The starting design is an 87-residue helical minibinder directed against an antibiotic biosynthesis monooxygenase from Actinomycetes.

Target sequence: MIVRLWRAAVLTGQELEYDAFARDVSQPMFEQQEGFRGVMFSRSGERCLVITLWADQASLETLAASPRYHETVKRISALIQPETTTEVYEVQGGNLTGTSRTG

Starting design: NLLSEEEFVEMFKRGISFQEFQRLYRENREELAEVAKDFLEKYGVLPGGLPRYTREDYEEILKSMSPDQLAEMFYESTLAALRALAQ

Computed backbone of the complex, before any changes:
């Protein structure tokens, strides 16, 4: 399993627009990708951290090549500072618990 | 080009990490983007059997993405292409 960390800074005054974009555009785009396992959109003020989980390296390759991903990145560029960072790690162990909504 | 396609592919066959590629890309943007476009125009793969991107498609992408986003796209797309070629 692969964890992908994306960091950016939202342009001052664009926070609500960014949150709506994340909910309405980014999340459906991620959910439609093969091997998608989860996403968390988080912010500390203007600083954004998006955590995505992927089944394997091939799933991440598919995301990176996806035209829908490229279109989403192009559109979000209007809401964020131009410098972004991406980090990718192989999951070495652990689990996620308490995510069931039926509880 | 200062870097040949063979040299570019060899970096990946030797197991260059994403972080190492990001650093090289930040330092050598034009050269790495050029050789990556040349390689992916010929060997790139897209999900769902979609047509391969042309050089013009990559040039439009270069205008719209940050350096780190481009490094990720080129790195992952090159790995995908090499995986497909190995099959």
């Amino acid at each position: 399993m692969i964890v992908r960390l994306w960091r950016a800074a939202v342009l001052t005054g664009q926070e609500l627009e960014y949150d709506a974009f994340a909910r309405d555009v980014s999340q459906p785009m991620f959910e439609q990708q093969e091997g998608f396992r989860g996403v968390m959109f988080s912010r500390s003020g203007e600083r954004c951290l998006v955590i995505t989980l992927w089944a394997d390296q091939a799933s991440l390759e598919t995301l990176a090549a996806s035209p829908r991903y490229h279109e989403t990145v192009k559109r979000i560029s209007a809401l964020i500072q131009p410098e972004t960072t991406t980090e990718v790690y192989e999951v070495q162990g652990g689990n996620l618990t308490g995510t069931s909504r039926t509880g | 080009n200062l870097l040949s396609e063979e040299e570019f592919v060899e970096m990946f066959k030797r197991g260059i990490s994403f972080q190492e590629f990001q650093r090289l890309y930040r330092e050598n943007r034009e050269e790495l983007a050029e050789v990556a476009k040349d390689f992916l125009e010929k060997y790139g793969v897209l999900p769902g059997g979609l047509p391969r991107y042309t050089r013009e498609d990559y040039e439009e992408i270069l205008k719209s993405m940050s350096p780190d986003q481009l490094a990720e796209m080129f790195y992952e797309s090159t790995l995908a292409a090499l995986r497909a070629l190995a099959q």

The binder's fifth helix lies along the target's helical surface around E61 and reaches R4 on a strand. Its fourth helix and flanking loops cover the target from T62 to K74, with several side chains gathered around H70, while its second helix meets target strand residues T86 and V88. All structures and changes in binding described here are computational predictions, unconfirmed by measurement. Each design is made from, and compared with, the best one so far, called the template. Edits always refer to binder residues.

## Design 1: I61Q/M65L

I61Q/M65L replaces two residues that rest on target H70: I61 in the fourth helix and M65 in the following loop, which also meets target V73. The pair is expected to hurt binding. No reliable bound arrangement emerges. Disturbing the nonpolar cover over H70 may be responsible, though the edits cannot be separated.

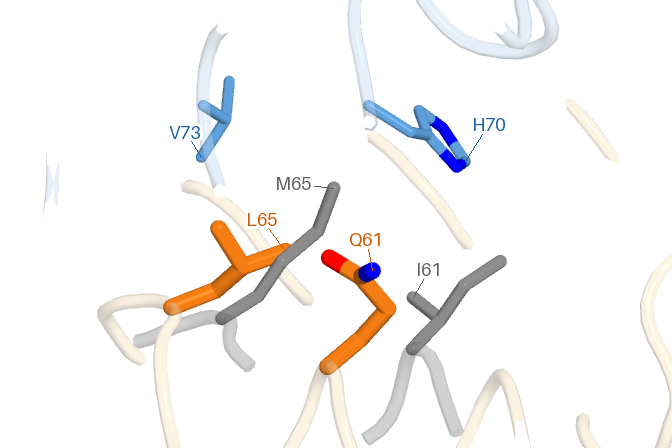
I61Q/M65L beside target H70 and V73, with old side chains in gray, new ones in orange and target residues in blue. Dashes in these pictures mark polar contacts in a single prediction; the description keeps to bonds found in a majority of the models.

## Design 2: L79N/R83F

In the fifth helix, L79N/R83F changes a leucine lying against target E61 and an arginine forming a salt bridge with it. Binding is expected to suffer, and the binder cannot be placed with confidence. Phenylalanine cannot balance the glutamate's charge, a plausible cost, although the polar N79 may contribute.

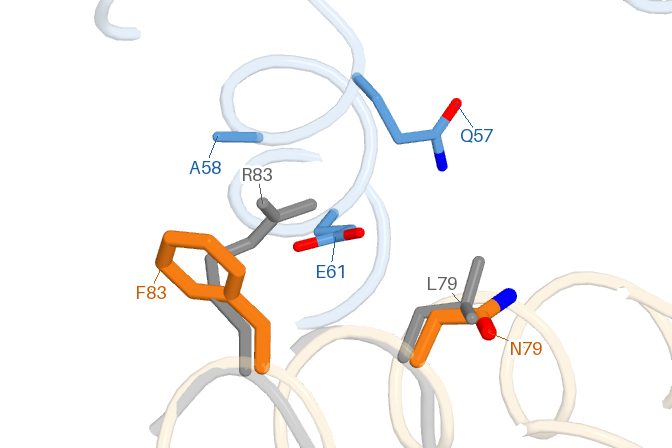
L79N/R83F, overlaid on the template's pose, near target Q57, A58 and E61.

## Design 3: E60D

E60D shortens the fourth-helix acid that pairs with target K74. The edit is expected to make little difference and is not kept. Aspartate preserves the salt bridge, perhaps because the flexible lysine accommodates either length.

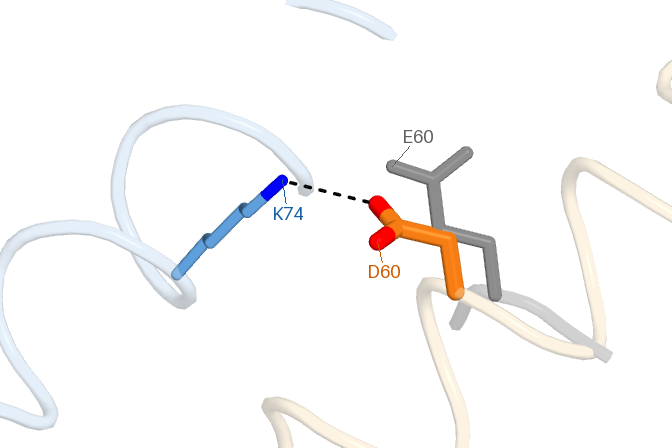
E60D opposite target K74.

## Design 4: K37M/A80G

K37M/A80G alters a third-helix lysine with no lasting target contact and a fifth-helix alanine that sits against target E61. Together the edits are expected to help greatly, and this design becomes the template.

M37 also makes no lasting contact, and G80 only grazes E61. Binder L46 shifts from target A65 to P67, and binder M73 leaves target H70. Removing a methyl group might let the helix settle differently, but the contacts do not explain so large a gain or show which edit supplies it.

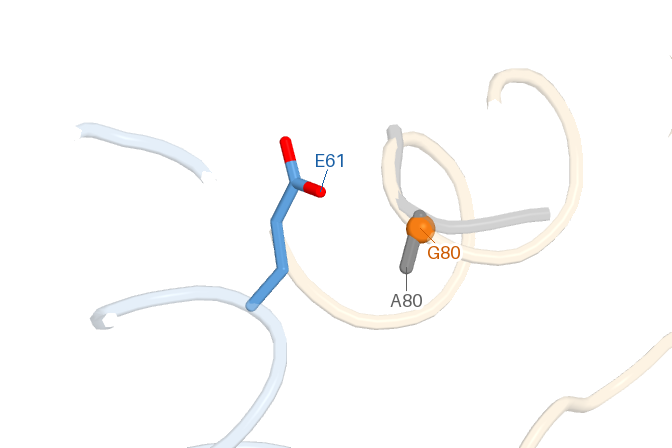
A80G next to target E61.

## Design 5: Y53M/E72F

Y53M/E72F changes a loop tyrosine that touches target P67 and hydrogen-bonds to H70, along with a fifth-helix glutamate that forms a salt bridge with target R4 and a hydrogen bond with Y69. The combination is expected to hurt.

M53 retains only packing against H70, while F72 touches target R4, L60, L63, A64, Y69 and T86. The broader contact apparently fails to repay the lost polar interactions.

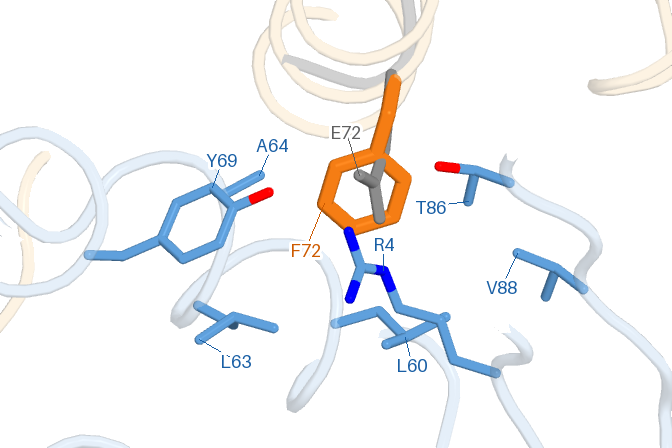
E72F among target R4, L60, L63, A64, Y69, T86 and V88.

## Design 6: S77N/R83I

S77N/R83I replaces a fifth-helix serine that brushes target A64 and A65, and the arginine paired with target E61. This is expected to hurt badly, and no dependable pose is found. Losing the positive charge at 83 is a possible cause shared with design 2, though the larger asparagine could also crowd the interface.

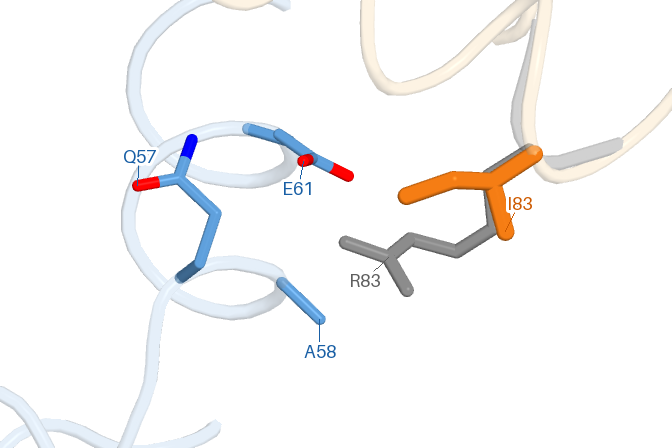
R83I, overlaid on the template's pose, near target Q57, A58 and E61.

## Design 7: E76M/R83K

E76M/R83K edits two fifth-helix neighbours of target E61. Binder E76 hydrogen-bonds to target Q57 and lies against L60, E61 and A64, bringing two negative charges close together, while binder R83 makes the salt bridge. The edits are expected to help, and both enter the template.

M76 keeps those three packing contacts, and K83 both pairs with E61 and rests against it. Binder S66, E72 and M73 gain packing with target T84, R4 and H70, respectively. Relief of charge repulsion is a likely reason, although the lysine may share the credit.

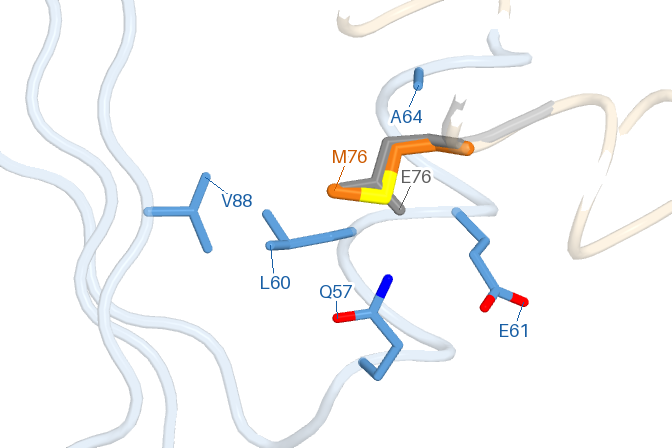
E76M with target Q57, L60, E61, A64 and V88.

## Design 8: L32A/P67A

L32A/P67A places alanines in the third and fifth helices, where neither original residue steadily touches the target. The pair is expected to hurt severely.

Neither alanine engages the target. Binder L46 loses target P67 and binder D68 gains target T84, which hardly accounts for the outcome. The leucine may support the binder's core, or the proline may shape the start of its helix.

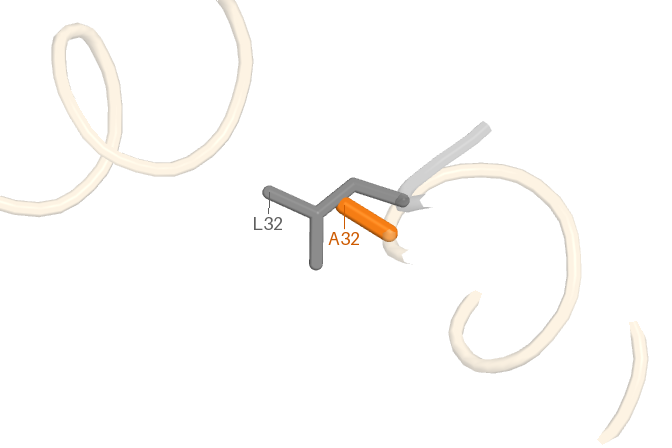
L32A, with no target residue near enough to be drawn.

## Design 9: M76V

M76V shortens the side chain lying across target L60, E61 and A64. This single edit is expected to do considerable harm to binding.

Valine keeps E61 and A64 but trades L60 for A65. Binder F18, I61 and E72 also lose packing against target T86, H70 and R4, respectively, though E72 gains target A64. The site probably needs methionine's reach, and a beta-branched residue is also less suited to a helix.

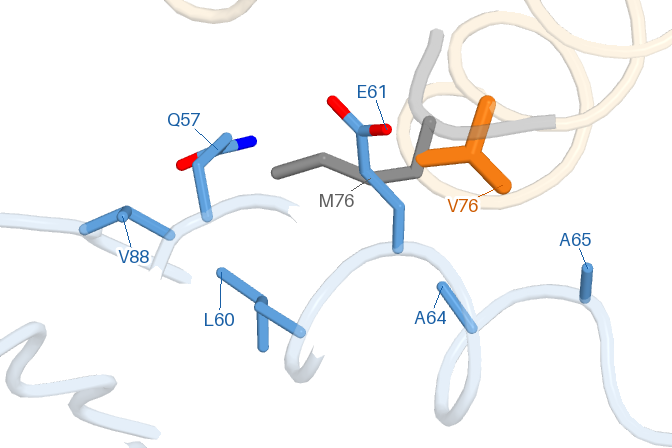
M76V with target Q57, L60, E61, A64, A65 and V88.

## Design 10: E60I/E72S

E60I/E72S removes two acids, the first paired with target K74 and the second bonded to target R4 and Y69. The change is expected to hurt greatly, and the binder's placement becomes uncertain. Giving up both salt bridges is the likely cause, but their separate worth is unresolved.

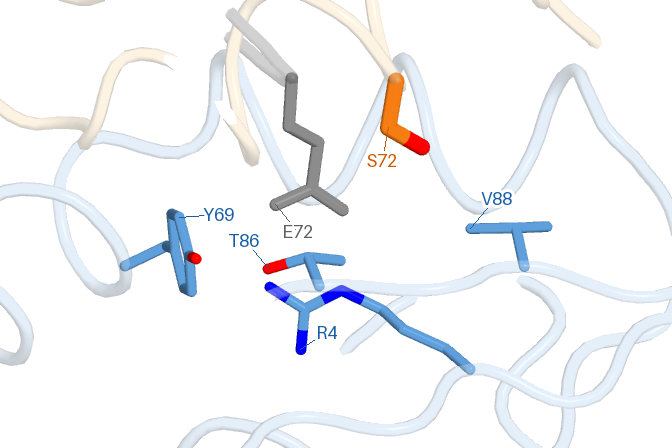
E72S near target R4, Y69, T86 and V88.

## Design 11: Y53H/M76Q

Y53H/M76Q exchanges the tyrosine on target P67 and H70 and the methionine on target L60, E61 and A64. Binding is expected to suffer heavily.

H53 still touches H70 but loses the hydrogen bond and the P67 contact, and binder P47 parts from target S66. Q76 keeps the packing and hydrogen-bonds to target Q57. The visible losses point toward the loop, although a polar amide may also suit position 76 less well than methionine.

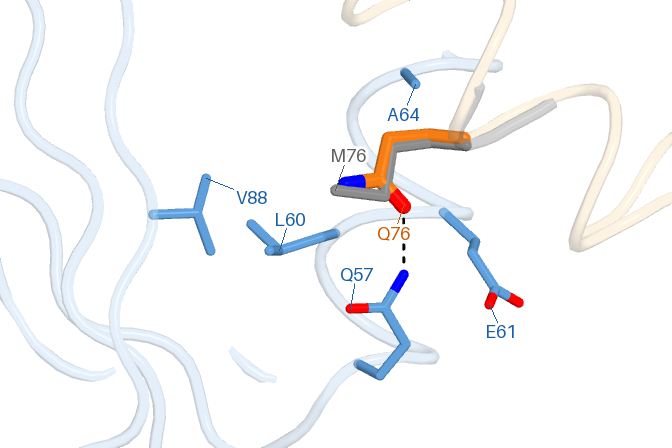
M76Q with target Q57, L60, E61, A64 and V88.

## Design 12: S64Y

S64Y enlarges a serine at the end of the fourth helix that touches only target K74. The edit is expected to help and is carried into the template. Tyrosine spreads across target H70, V73 and K74 and hydrogen-bonds to the backbone of H70. Its ring probably covers surface that serine leaves exposed, with the hydrogen bond holding it in place.

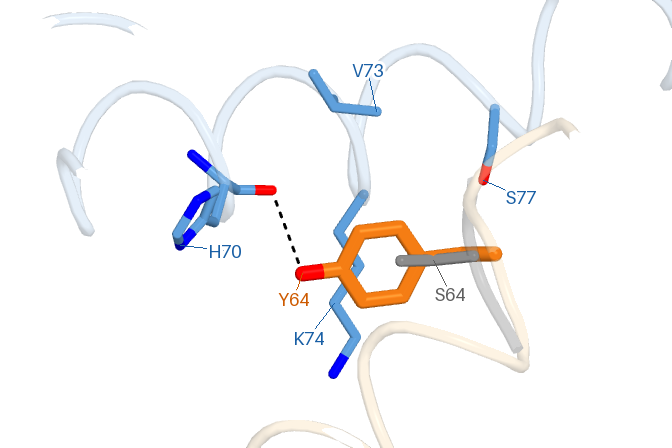
S64Y beside target H70, V73, K74 and S77.

## Design 13: Q69F

Q69F puts an aromatic ring in place of a fifth-helix glutamine that only skims target W6, V73 and T84. It is expected to hurt.

F69 packs against all three and against target Y69, but binder Y64 and M76 lose packing with target H70 and Q57, respectively. The bulky ring may gain its contacts by unsettling others.

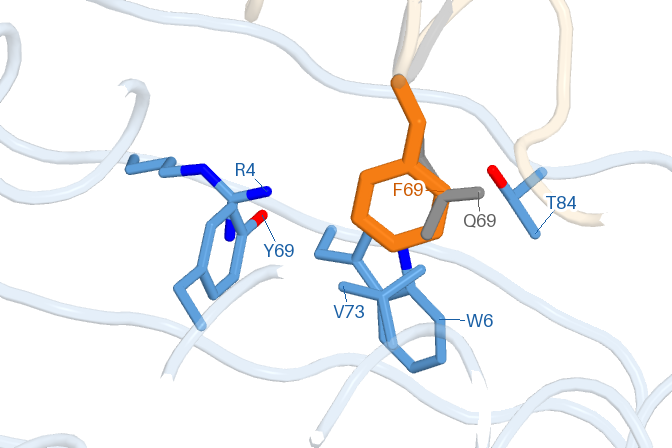
Q69F among target R4, W6, Y69, V73 and T84.

## Design 14: Y64Q/E72A

Y64Q/E72A replaces the tyrosine covering target H70, V73 and K74 and the glutamate paired with target R4. These edits are expected to hurt substantially, leaving no trustworthy pose. Loss of the ring, the salt bridge or both could explain the result.

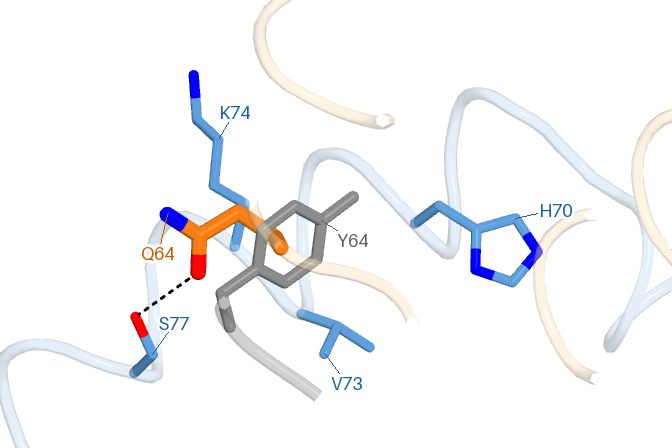
Y64Q beside target H70, V73, K74 and S77.

## Design 15: P47L/K83R

P47L/K83R changes a loop proline resting on target T62, A65 and S66, and returns the lysine at target E61 to arginine. The pair is expected to hurt sharply.

L47 keeps only A65, and R83 retains the salt bridge without the packing. Binder L46 leaves target P67, while binder L50 and P51 gain target A65 and P67, respectively. This rearrangement suggests that proline holds the loop in shape, though the arginine may add to the loss.

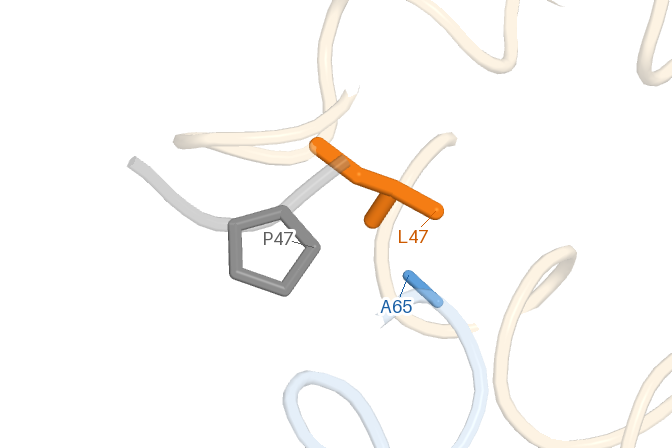
P47L at target A65, with the old binder overlaid on the new pose.

## Design 16: L79I

L79I moves the branch point of a side chain in only faint contact with target Q57 and E61. Binding is expected to stay about the same, so the template stands. Isoleucine lies against E61, but this peripheral contact seems to add little.

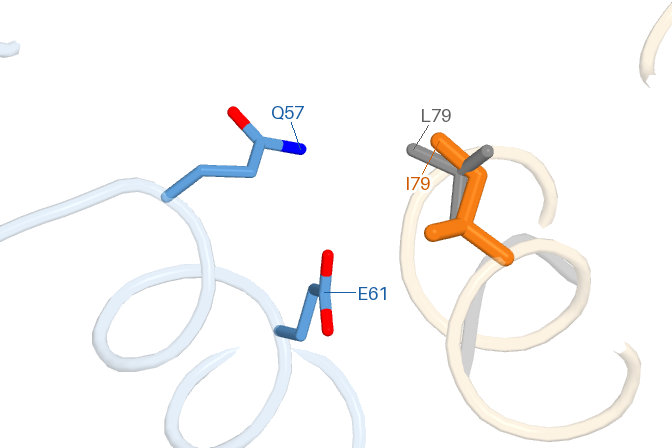
L79I near target Q57 and E61.

## The final design and the target's preferences

The best design is design 12, which carries K37M/S64Y/E76M/A80G/R83K. Its interface is modelled with confidence, and it is predicted to bind far better than the starting design.

Final sequence: NLLSEEEFVEMFKRGISFQEFQRLYRENREELAEVAMDFLEKYGVLPGGLPRYTREDYEEILKYMSPDQLAEMFYMSTLGALKALAQ

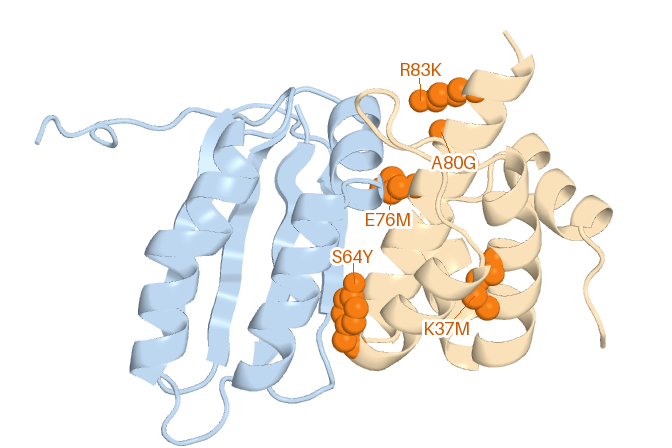
The final complex, with the target in pale blue, the binder in pale orange and side chains that differ from the start as orange spheres.

The predictions favor a binder that surrounds target H70. Binder Y53 and Y64 each combine aromatic packing with a hydrogen bond there, supported by nonpolar I61, M65 and M73. On one side, binder L46, P47 and L50 cover the target from T62 to P67. On the other, binder F18, Q22, S66 and D68 hold the target segment from T84 to V88. At binder position 76, the preferred side chain is the long, uncharged methionine, which reaches target L60 without repelling E61.

Complementary charges are also favored: glutamate at binder position 72 for target R4, either acid at 60 for target K74, and a positive residue at 83, lysine in the best design, for target E61. The case for needing each charge rests on paired edits, as does the benefit of binder M37 and G80.

The predictions argue against valine at 76 and phenylalanine at 69 and, less directly, against trading salt bridges for hydrophobic contact or replacing binder P47 or Y53. They also discourage trimming binder L32 and P67 together, even though neither steadily touches the target.